The target was a GIY-YIG domain-containing protein from the Parcubacteria group.

Target sequence: MQLAWQKCLGDVWGPLLTVDLSHSHFNGMEGVYIIWQGNGPVIRVGQGIIRDRLSAHRRDTDITAYQNLYVTWAPVSAACRNGVERYLANILKPRVGDAFPNVNPIQAFLPWPWQMI

Starting nanobody, numbered sequentially rather than by an antibody scheme: QVQLVESGGGSVQAGGSLRLSCAASGNTDRILIMGWFRQGPGKEREGVASIFTAIGSTYYTDSVKGRFTISQDNAKNTIYLQMNSLKPEDTAMYFCAGTENFFASPSKSSFYEYWGRGTQVTVSS

The two are predicted to dock like this:
Amino acid sequence: MQLAWQKCLGDVWGPLLTVDLSHSHFNGMEGVYIIWQGNGPVIRVGQGIIRDRLSAHRRDTDITAYQNLYVTWAPVSAACRNGVERYLANILKPRVGDAFPNVNPIQAFLPWPWQMI
Amino acid sequence: QVQLVESGGGSVQAGGSLRLSCAASGNTDRILIMGWFRQGPGKEREGVASIFTAIGSTYYTDSVKGRFTISQDNAKNTIYLQMNSLKPEDTAMYFCAGTENFFASPSKSSFYEYWGRGTQVTVSS
């Protein structure tokens, strides 16, 4: 599944703590997201209403204990979000979160040339 | 508490082949990328090949494309480097490396946290 992974202005990854969640871009946006530490591991993956999920993670001390956090997100249909989240959790091994959906994973392309069938 | 142990180095004539192995042990479940680096006499350490272990995607530096193949056996926590059509310029100490870093450049040694002690490969003309 090809995903439209989002970057900020200037073709850069958005900092989790400062990306403008009030921007109209997030109105009605649902999908999946990846949060990672710059030059470090994946911290969290998830799915849902992107504005709400990212706002909550900004307040989650298990996540904000890591420095230099970045985020990307992609719109995904409601029918596919759980499967894509399962796939991302399986391959990216996030440090935070342990209650991912018990569903068949739906393969998706990652936000860089590292991709797989 | 990750340990990487290389094997399979040695001496071979130009045009020959060698297969390197790297066995990983310890807390390996969070490693995303493993790879091979080499350092030749008077040269800087360079990335050779790497693999995103969960999905099998690979990277090769240009000078080894078509000659070297990285592979894995996840049941043994082991990666391999099959080196064919060897040239004298392939002479180097070969290091296994691993990282948990999500956006690690596969060729940049600074992104790799875990390193083996290396195995020597010598290619004579």

All structures and binding outcomes here came from computational prediction, not from measurement.

The first trial made the mutation p.Asn101Gln in the nanobody's CDR3 loop, where Asn101 had rested against the target's Asn39 and hydrogen-bonded to its backbone. The change was predicted to be advantageous, and this variant became the current lead. Gln101 gave up the hydrogen bond but touched both Asn39 and Gly40, while the binder's Phe52 gained a contact with target Ile91. The extra methylene probably let the same amide group lie further along this target loop.

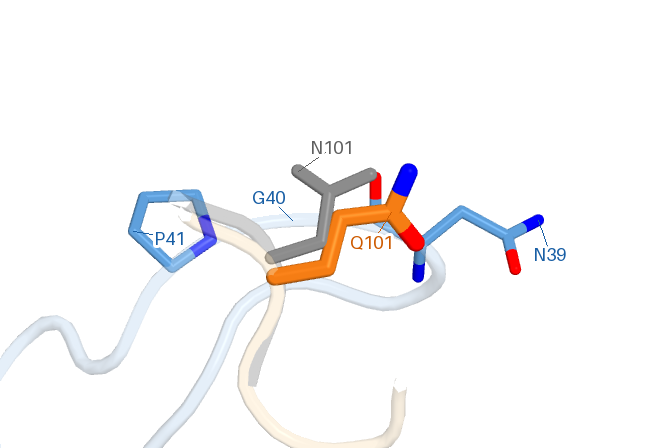
The p.Asn101Gln site, with the old side chain in gray, the new one in orange, and target residues Asn39, Gly40 and Pro41 in blue. The close-ups each come from a single predicted structure, whose polar contacts are dashed; the discussion ignores those that don't recur across predictions.

The second trial combined p.Asp29Leu and p.Arg30Phe in CDR1, p.Ser50Ala in CDR2 and p.Phe103Val in CDR3. Asp29 and Ser50 had only grazed the target's Lys93 and Trp114, respectively. Arg30 had leaned on target Arg95, and Phe103 had nestled among target Trp13, Trp36, Pro111 and Trp112. The set was predicted to be severely damaging. No reliable binding arrangement emerged, so there were no new contacts to read. Valine may have been too short for that tryptophan-rich patch, but any of the mutations could have contributed.

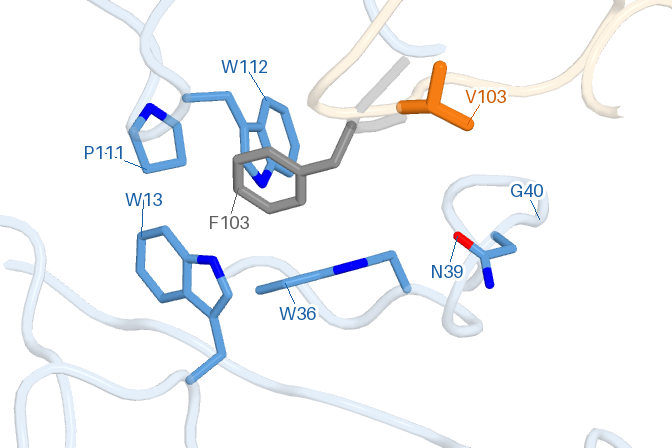
The p.Phe103Val site with nearby target residues, including Trp13, Trp36, Pro111 and Trp112.

Next came p.Ser105Leu, at a CDR3 position with no lasting contact with the target. It was predicted to be tolerated, with essentially no change, and the current lead was kept. Leucine found no steady partner either, so its added hydrophobic surface apparently went unused.

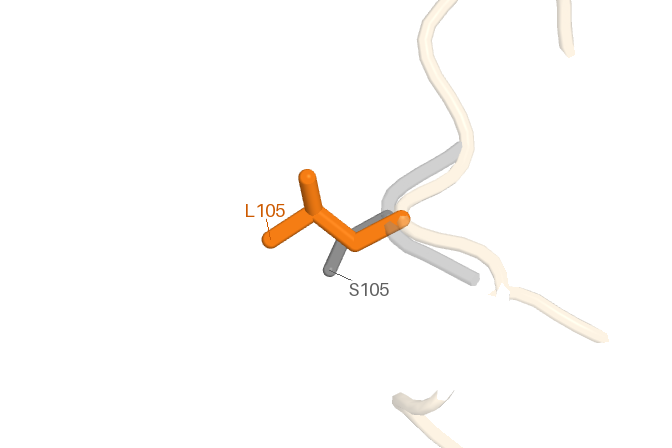
The p.Ser105Leu site, with no target residue near enough to draw.

The fourth trial brought together p.Leu32Tyr in CDR1 and p.Gln101Met, p.Phe103Val and p.Pro106Ile in CDR3. On the target, Leu32 had touched Leu92 and Lys93, Gln101 had met Asn39 and Gly40, Phe103 had occupied the tryptophan-rich patch, and Pro106 had lain against Trp114. This combination was predicted to be highly damaging, and the nanobody could not be placed with confidence. Reshaping so many contacting side chains at once may have spoiled the fit, although no single culprit could be identified.

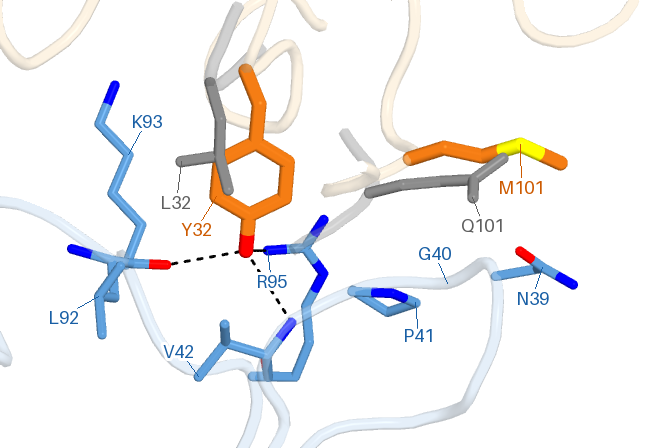
The p.Leu32Tyr and p.Gln101Met sites with target residues including Asn39, Gly40, Leu92 and Lys93.

In the fifth trial, p.Phe103Leu alone replaced the ring that sat against target Trp13, Trp36, Pro111 and Trp112. The predicted effect was strongly damaging. Leu103 merely brushed target Gly40 and Trp114, and its neighbor Phe102 lost a backbone hydrogen bond to target Trp112. Leucine is hydrophobic but lacks phenylalanine's broad, flat face, and in this sequence it seemed unable to keep the loop seated.

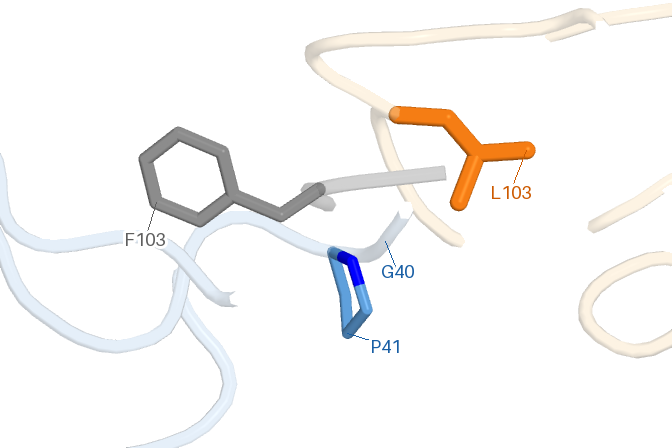
The p.Phe103Leu site beside target Gly40 and Pro41, with the earlier binder overlaid on the variant's pose.

The sixth trial moved to CDR2 with p.Ile51Asn, changing a residue that had no consistent contact with the target. It was predicted to be very damaging and yielded no trustworthy model of the complex. Interface contacts did not explain this. Isoleucine at this position usually points into the nanobody's own fold, so a polar replacement may have unsettled the support for CDR2.

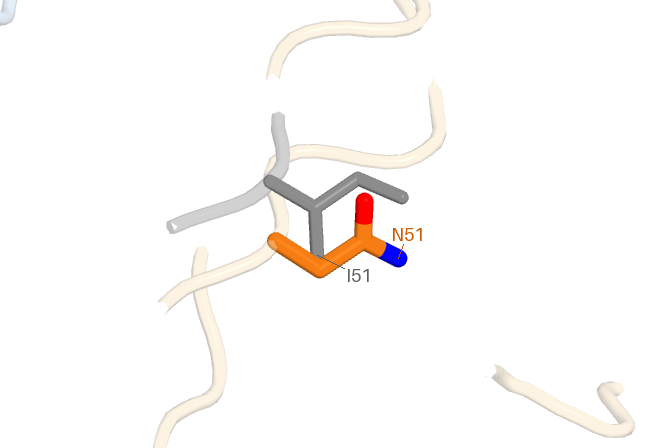
The p.Ile51Asn site, with no target residue within drawing range.

The seventh trial tested p.Gln101His, where glutamine had lain along the target's Asn39 and Gly40. Histidine was predicted to be severely damaging, leaving the bound position uncertain. Since both asparagine and glutamine had fitted here, this target loop may accommodate a slim amide more readily than a rigid ring.

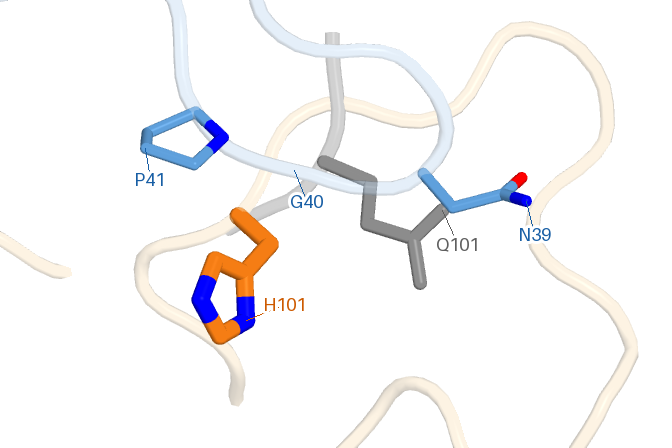
The p.Gln101His site with target Asn39, Gly40 and Pro41.

The eighth trial introduced p.Arg30Asn in CDR1, where the binder's arginine had pressed against the target's Arg95. This mutation was predicted to be advantageous, and it joined p.Asn101Gln in the current lead. Asn30 still touched Arg95, but without placing one positive charge beside another. Keeping the contact while removing the repulsion was the likely benefit.

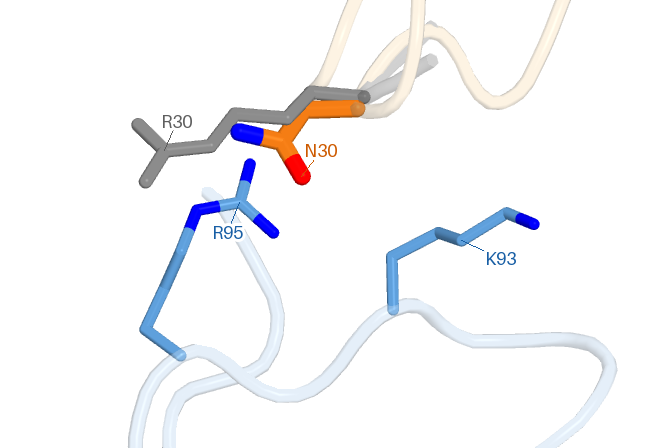
The p.Arg30Asn site with target Lys93 and Arg95.

The ninth trial applied p.Ser105Leu to the updated lead, in which Ser105 still had no stable target partner. Here it was predicted to be strongly damaging. Leu105 again made no steady contact, so the interface offered no explanation. A mutation that had been neutral with Arg30 fared very differently with Asn30, a warning against assuming that a predicted result transfers between sequences.

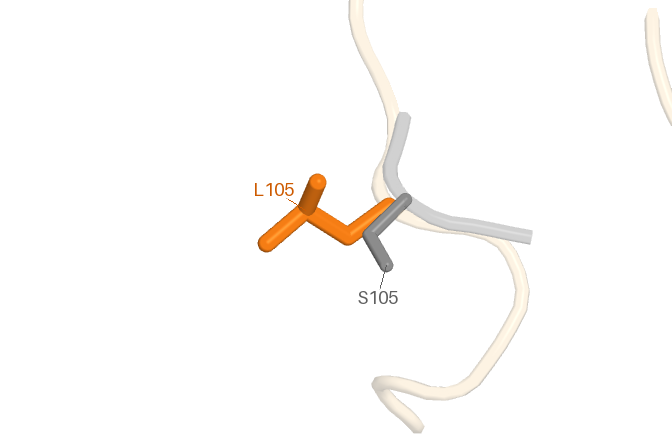
A close-up of p.Ser105Leu, with no target residue close enough to appear.

In the tenth trial, p.Phe103Leu was made in that same lead, where Phe103 still contacted target Trp13, Trp36, Pro111 and Trp112. It was predicted to be highly damaging, and this time no dependable pose was found. As a lone change, losing the ring again appeared to undermine the fit of CDR3.

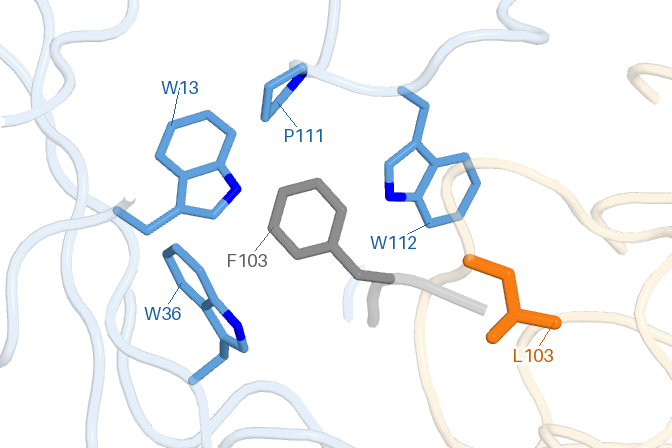
The p.Phe103Leu variant overlaid on the earlier design's pose, with target Trp13, Trp36, Pro111 and Trp112.

The eleventh trial combined p.Asn30Tyr in CDR1 with p.Phe103Leu, p.Ser105Leu and p.Ser107Gly in CDR3. Asn30 had touched target Arg95 and Phe103 the tryptophan-rich patch, while neither serine had a regular target contact. Together they were predicted to be advantageous, and all four passed into the current lead.

Tyr30 lay against both Lys93 and Arg95 of the target, and the binder's flanking Asp29 and Ile31 gained backbone hydrogen bonds to Lys93. Leu103 kept phenylalanine's partners, Leu105 skimmed target Trp114, and Gly107 made no steady contact. The backbone hydrogen bond to target Trp112 passed from the binder's Phe102 to Ala104. In CDR2, Phe52 lost its contact with target Ile91, and Ser57 its packing against target Met116.

Both leucine mutations had been damaging individually in the preceding lead, so context evidently mattered. Glycine may have let CDR3 settle differently, or tyrosine may have anchored CDR1 well enough to compensate, but the trial could not separate these ideas.

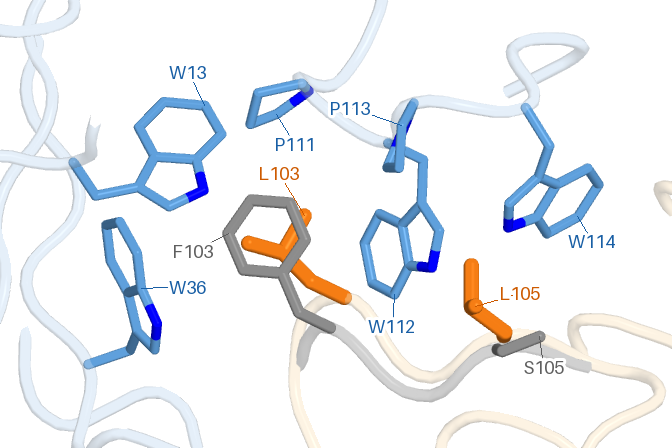
The p.Phe103Leu and p.Ser105Leu sites with target residues including Trp13, Trp36, Trp112 and Trp114.

The twelfth trial made p.Leu105Phe, at the CDR3 leucine that lightly touched target Trp114. The mutation was predicted to be damaging and was not kept. Phe105 made fuller contact with Trp114, but the binder's Ala104 lost its backbone hydrogen bond to target Trp112. Fitting the larger ring may have pulled the adjacent backbone out of place, costing more than the new contact offered.

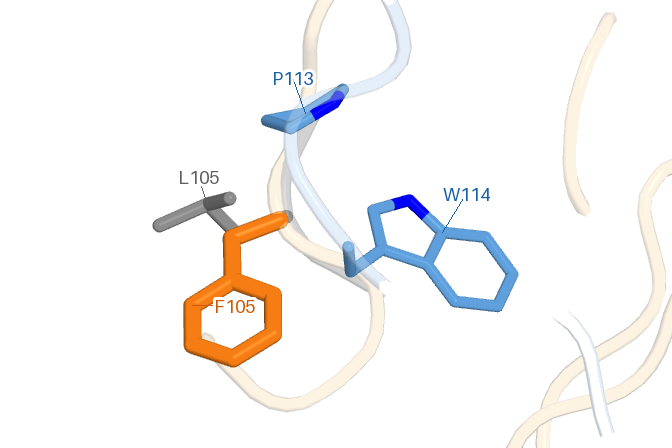
The p.Leu105Phe site with target Pro113 and Trp114.

The thirteenth trial spanned all three binding loops with p.Tyr30Pro, p.Phe52Tyr, p.Ile55Leu and p.Phe102Tyr. On the target, Tyr30 had contacted Lys93 and Arg95, Phe52 had met Leu110 and Trp112, and Ile55 had touched Ile91. Phe102 had sat in a pocket formed by target Ile34, Trp36, Val42, Leu92, Pro111 and Trp112. The result was predicted to be severely damaging, with no convincing placement of the nanobody. A hydroxyl in that nonpolar pocket could be costly, and proline could distort CDR1, but neither change was tested alone.

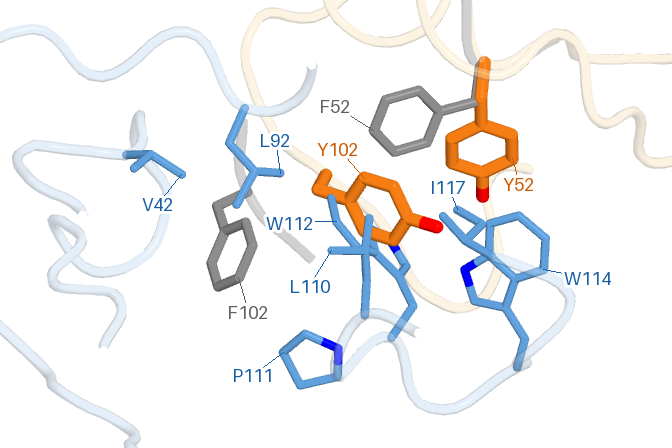
The p.Phe102Tyr and p.Phe52Tyr sites overlaid on the earlier design's pose, with target residues including Val42, Leu92, Leu110 and Trp112.

The fourteenth trial, p.Ser109Pro, altered a CDR3 serine that had no persistent target contact. It was predicted to be tolerated, about level with the current lead, which stayed in place. Proline also stayed off the interface, and this part of the loop could apparently accept a stiffer backbone.

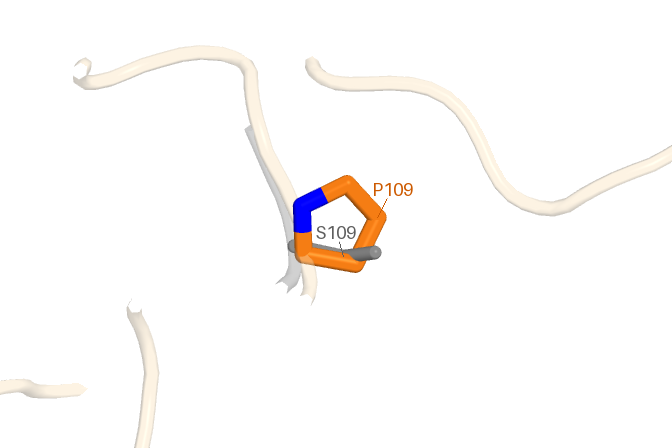
The p.Ser109Pro site, with no target residue near enough to show.

The fifteenth trial made p.Tyr30Thr, replacing the CDR1 ring that lay against target Lys93 and Arg95. Threonine was predicted to be strongly damaging. It held no steady contact, and the nanobody shifted. The binder's Asp29 and Ile31 lost their hydrogen bonds to Lys93, and Leu32 left target Leu92, while Ser50, Phe52 and Ile55 picked up target Trp114, Ile91 and Met116, respectively. Arginine, asparagine and tyrosine had all reached Arg95, so short, branched threonine probably lacked the reach or shape to hold CDR1 there.

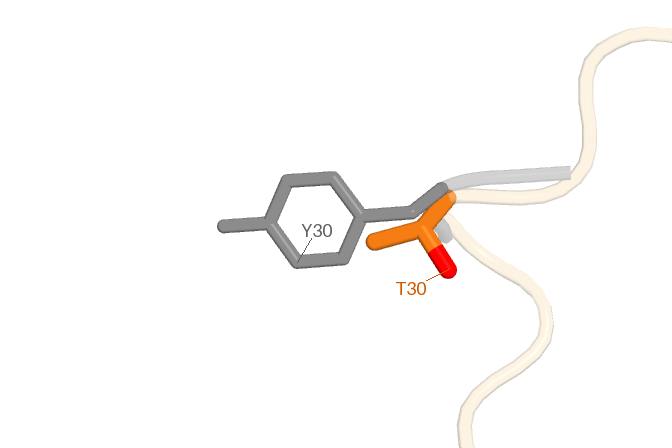
The p.Tyr30Thr site, with the earlier binder overlaid on the variant's pose and no target residue close enough to draw.

The best design overall came from the eleventh trial and was predicted to be a large improvement on the starting nanobody. Relative to that start, it carried p.Arg30Tyr, p.Asn101Gln, p.Phe103Leu, p.Ser105Leu and p.Ser107Gly.

Final sequence: QVQLVESGGGSVQAGGSLRLSCAASGNTDYILIMGWFRQGPGKEREGVASIFTAIGSTYYTDSVKGRFTISQDNAKNTIYLQMNSLKPEDTAMYFCAGTEQFLALPGKSSFYEYWGRGTQVTVSS

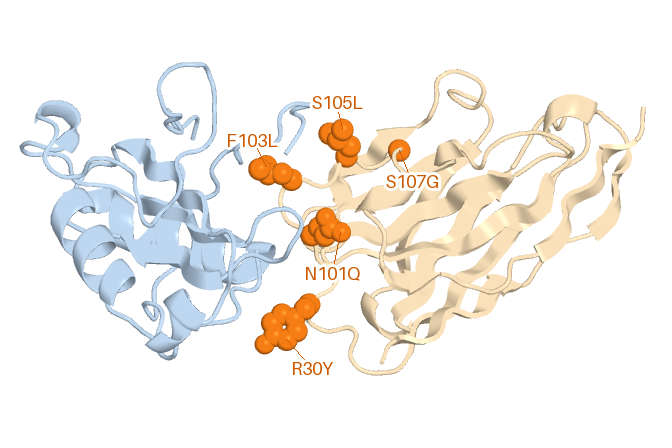
The whole final complex, with the target in pale blue, the binder in pale orange, and side chains that differ from the start as orange spheres.

Against this target, the predictions favored a hydrophobic stretch of CDR3 secured by backbone hydrogen bonds. The binder's Phe102 filled the nonpolar pocket and bonded to the backbone of target Gly40, while Ala104 bonded to target Trp112. Position 103 covered the tryptophan-rich patch with phenylalanine, or with leucine only alongside its companion mutations. Nearby, glutamine was the preferred residue at 101, Glu100 formed a salt bridge with target Arg95, and Pro106 rested on target Trp114.

In CDR1, the predictions favored an uncharged residue at position 30 that could reach target Arg95, with tyrosine also covering Lys93. The binder's nonpolar Leu32, Phe52, Ala54 and Ile55 completed the interface around target Ile91, Leu92, Leu110 and Trp112. The predictions argued against a positive charge or threonine at binder position 30, asparagine at 51, histidine at 101, shrinking 103 on its own, and adding bulk at 105 at the expense of a backbone hydrogen bond.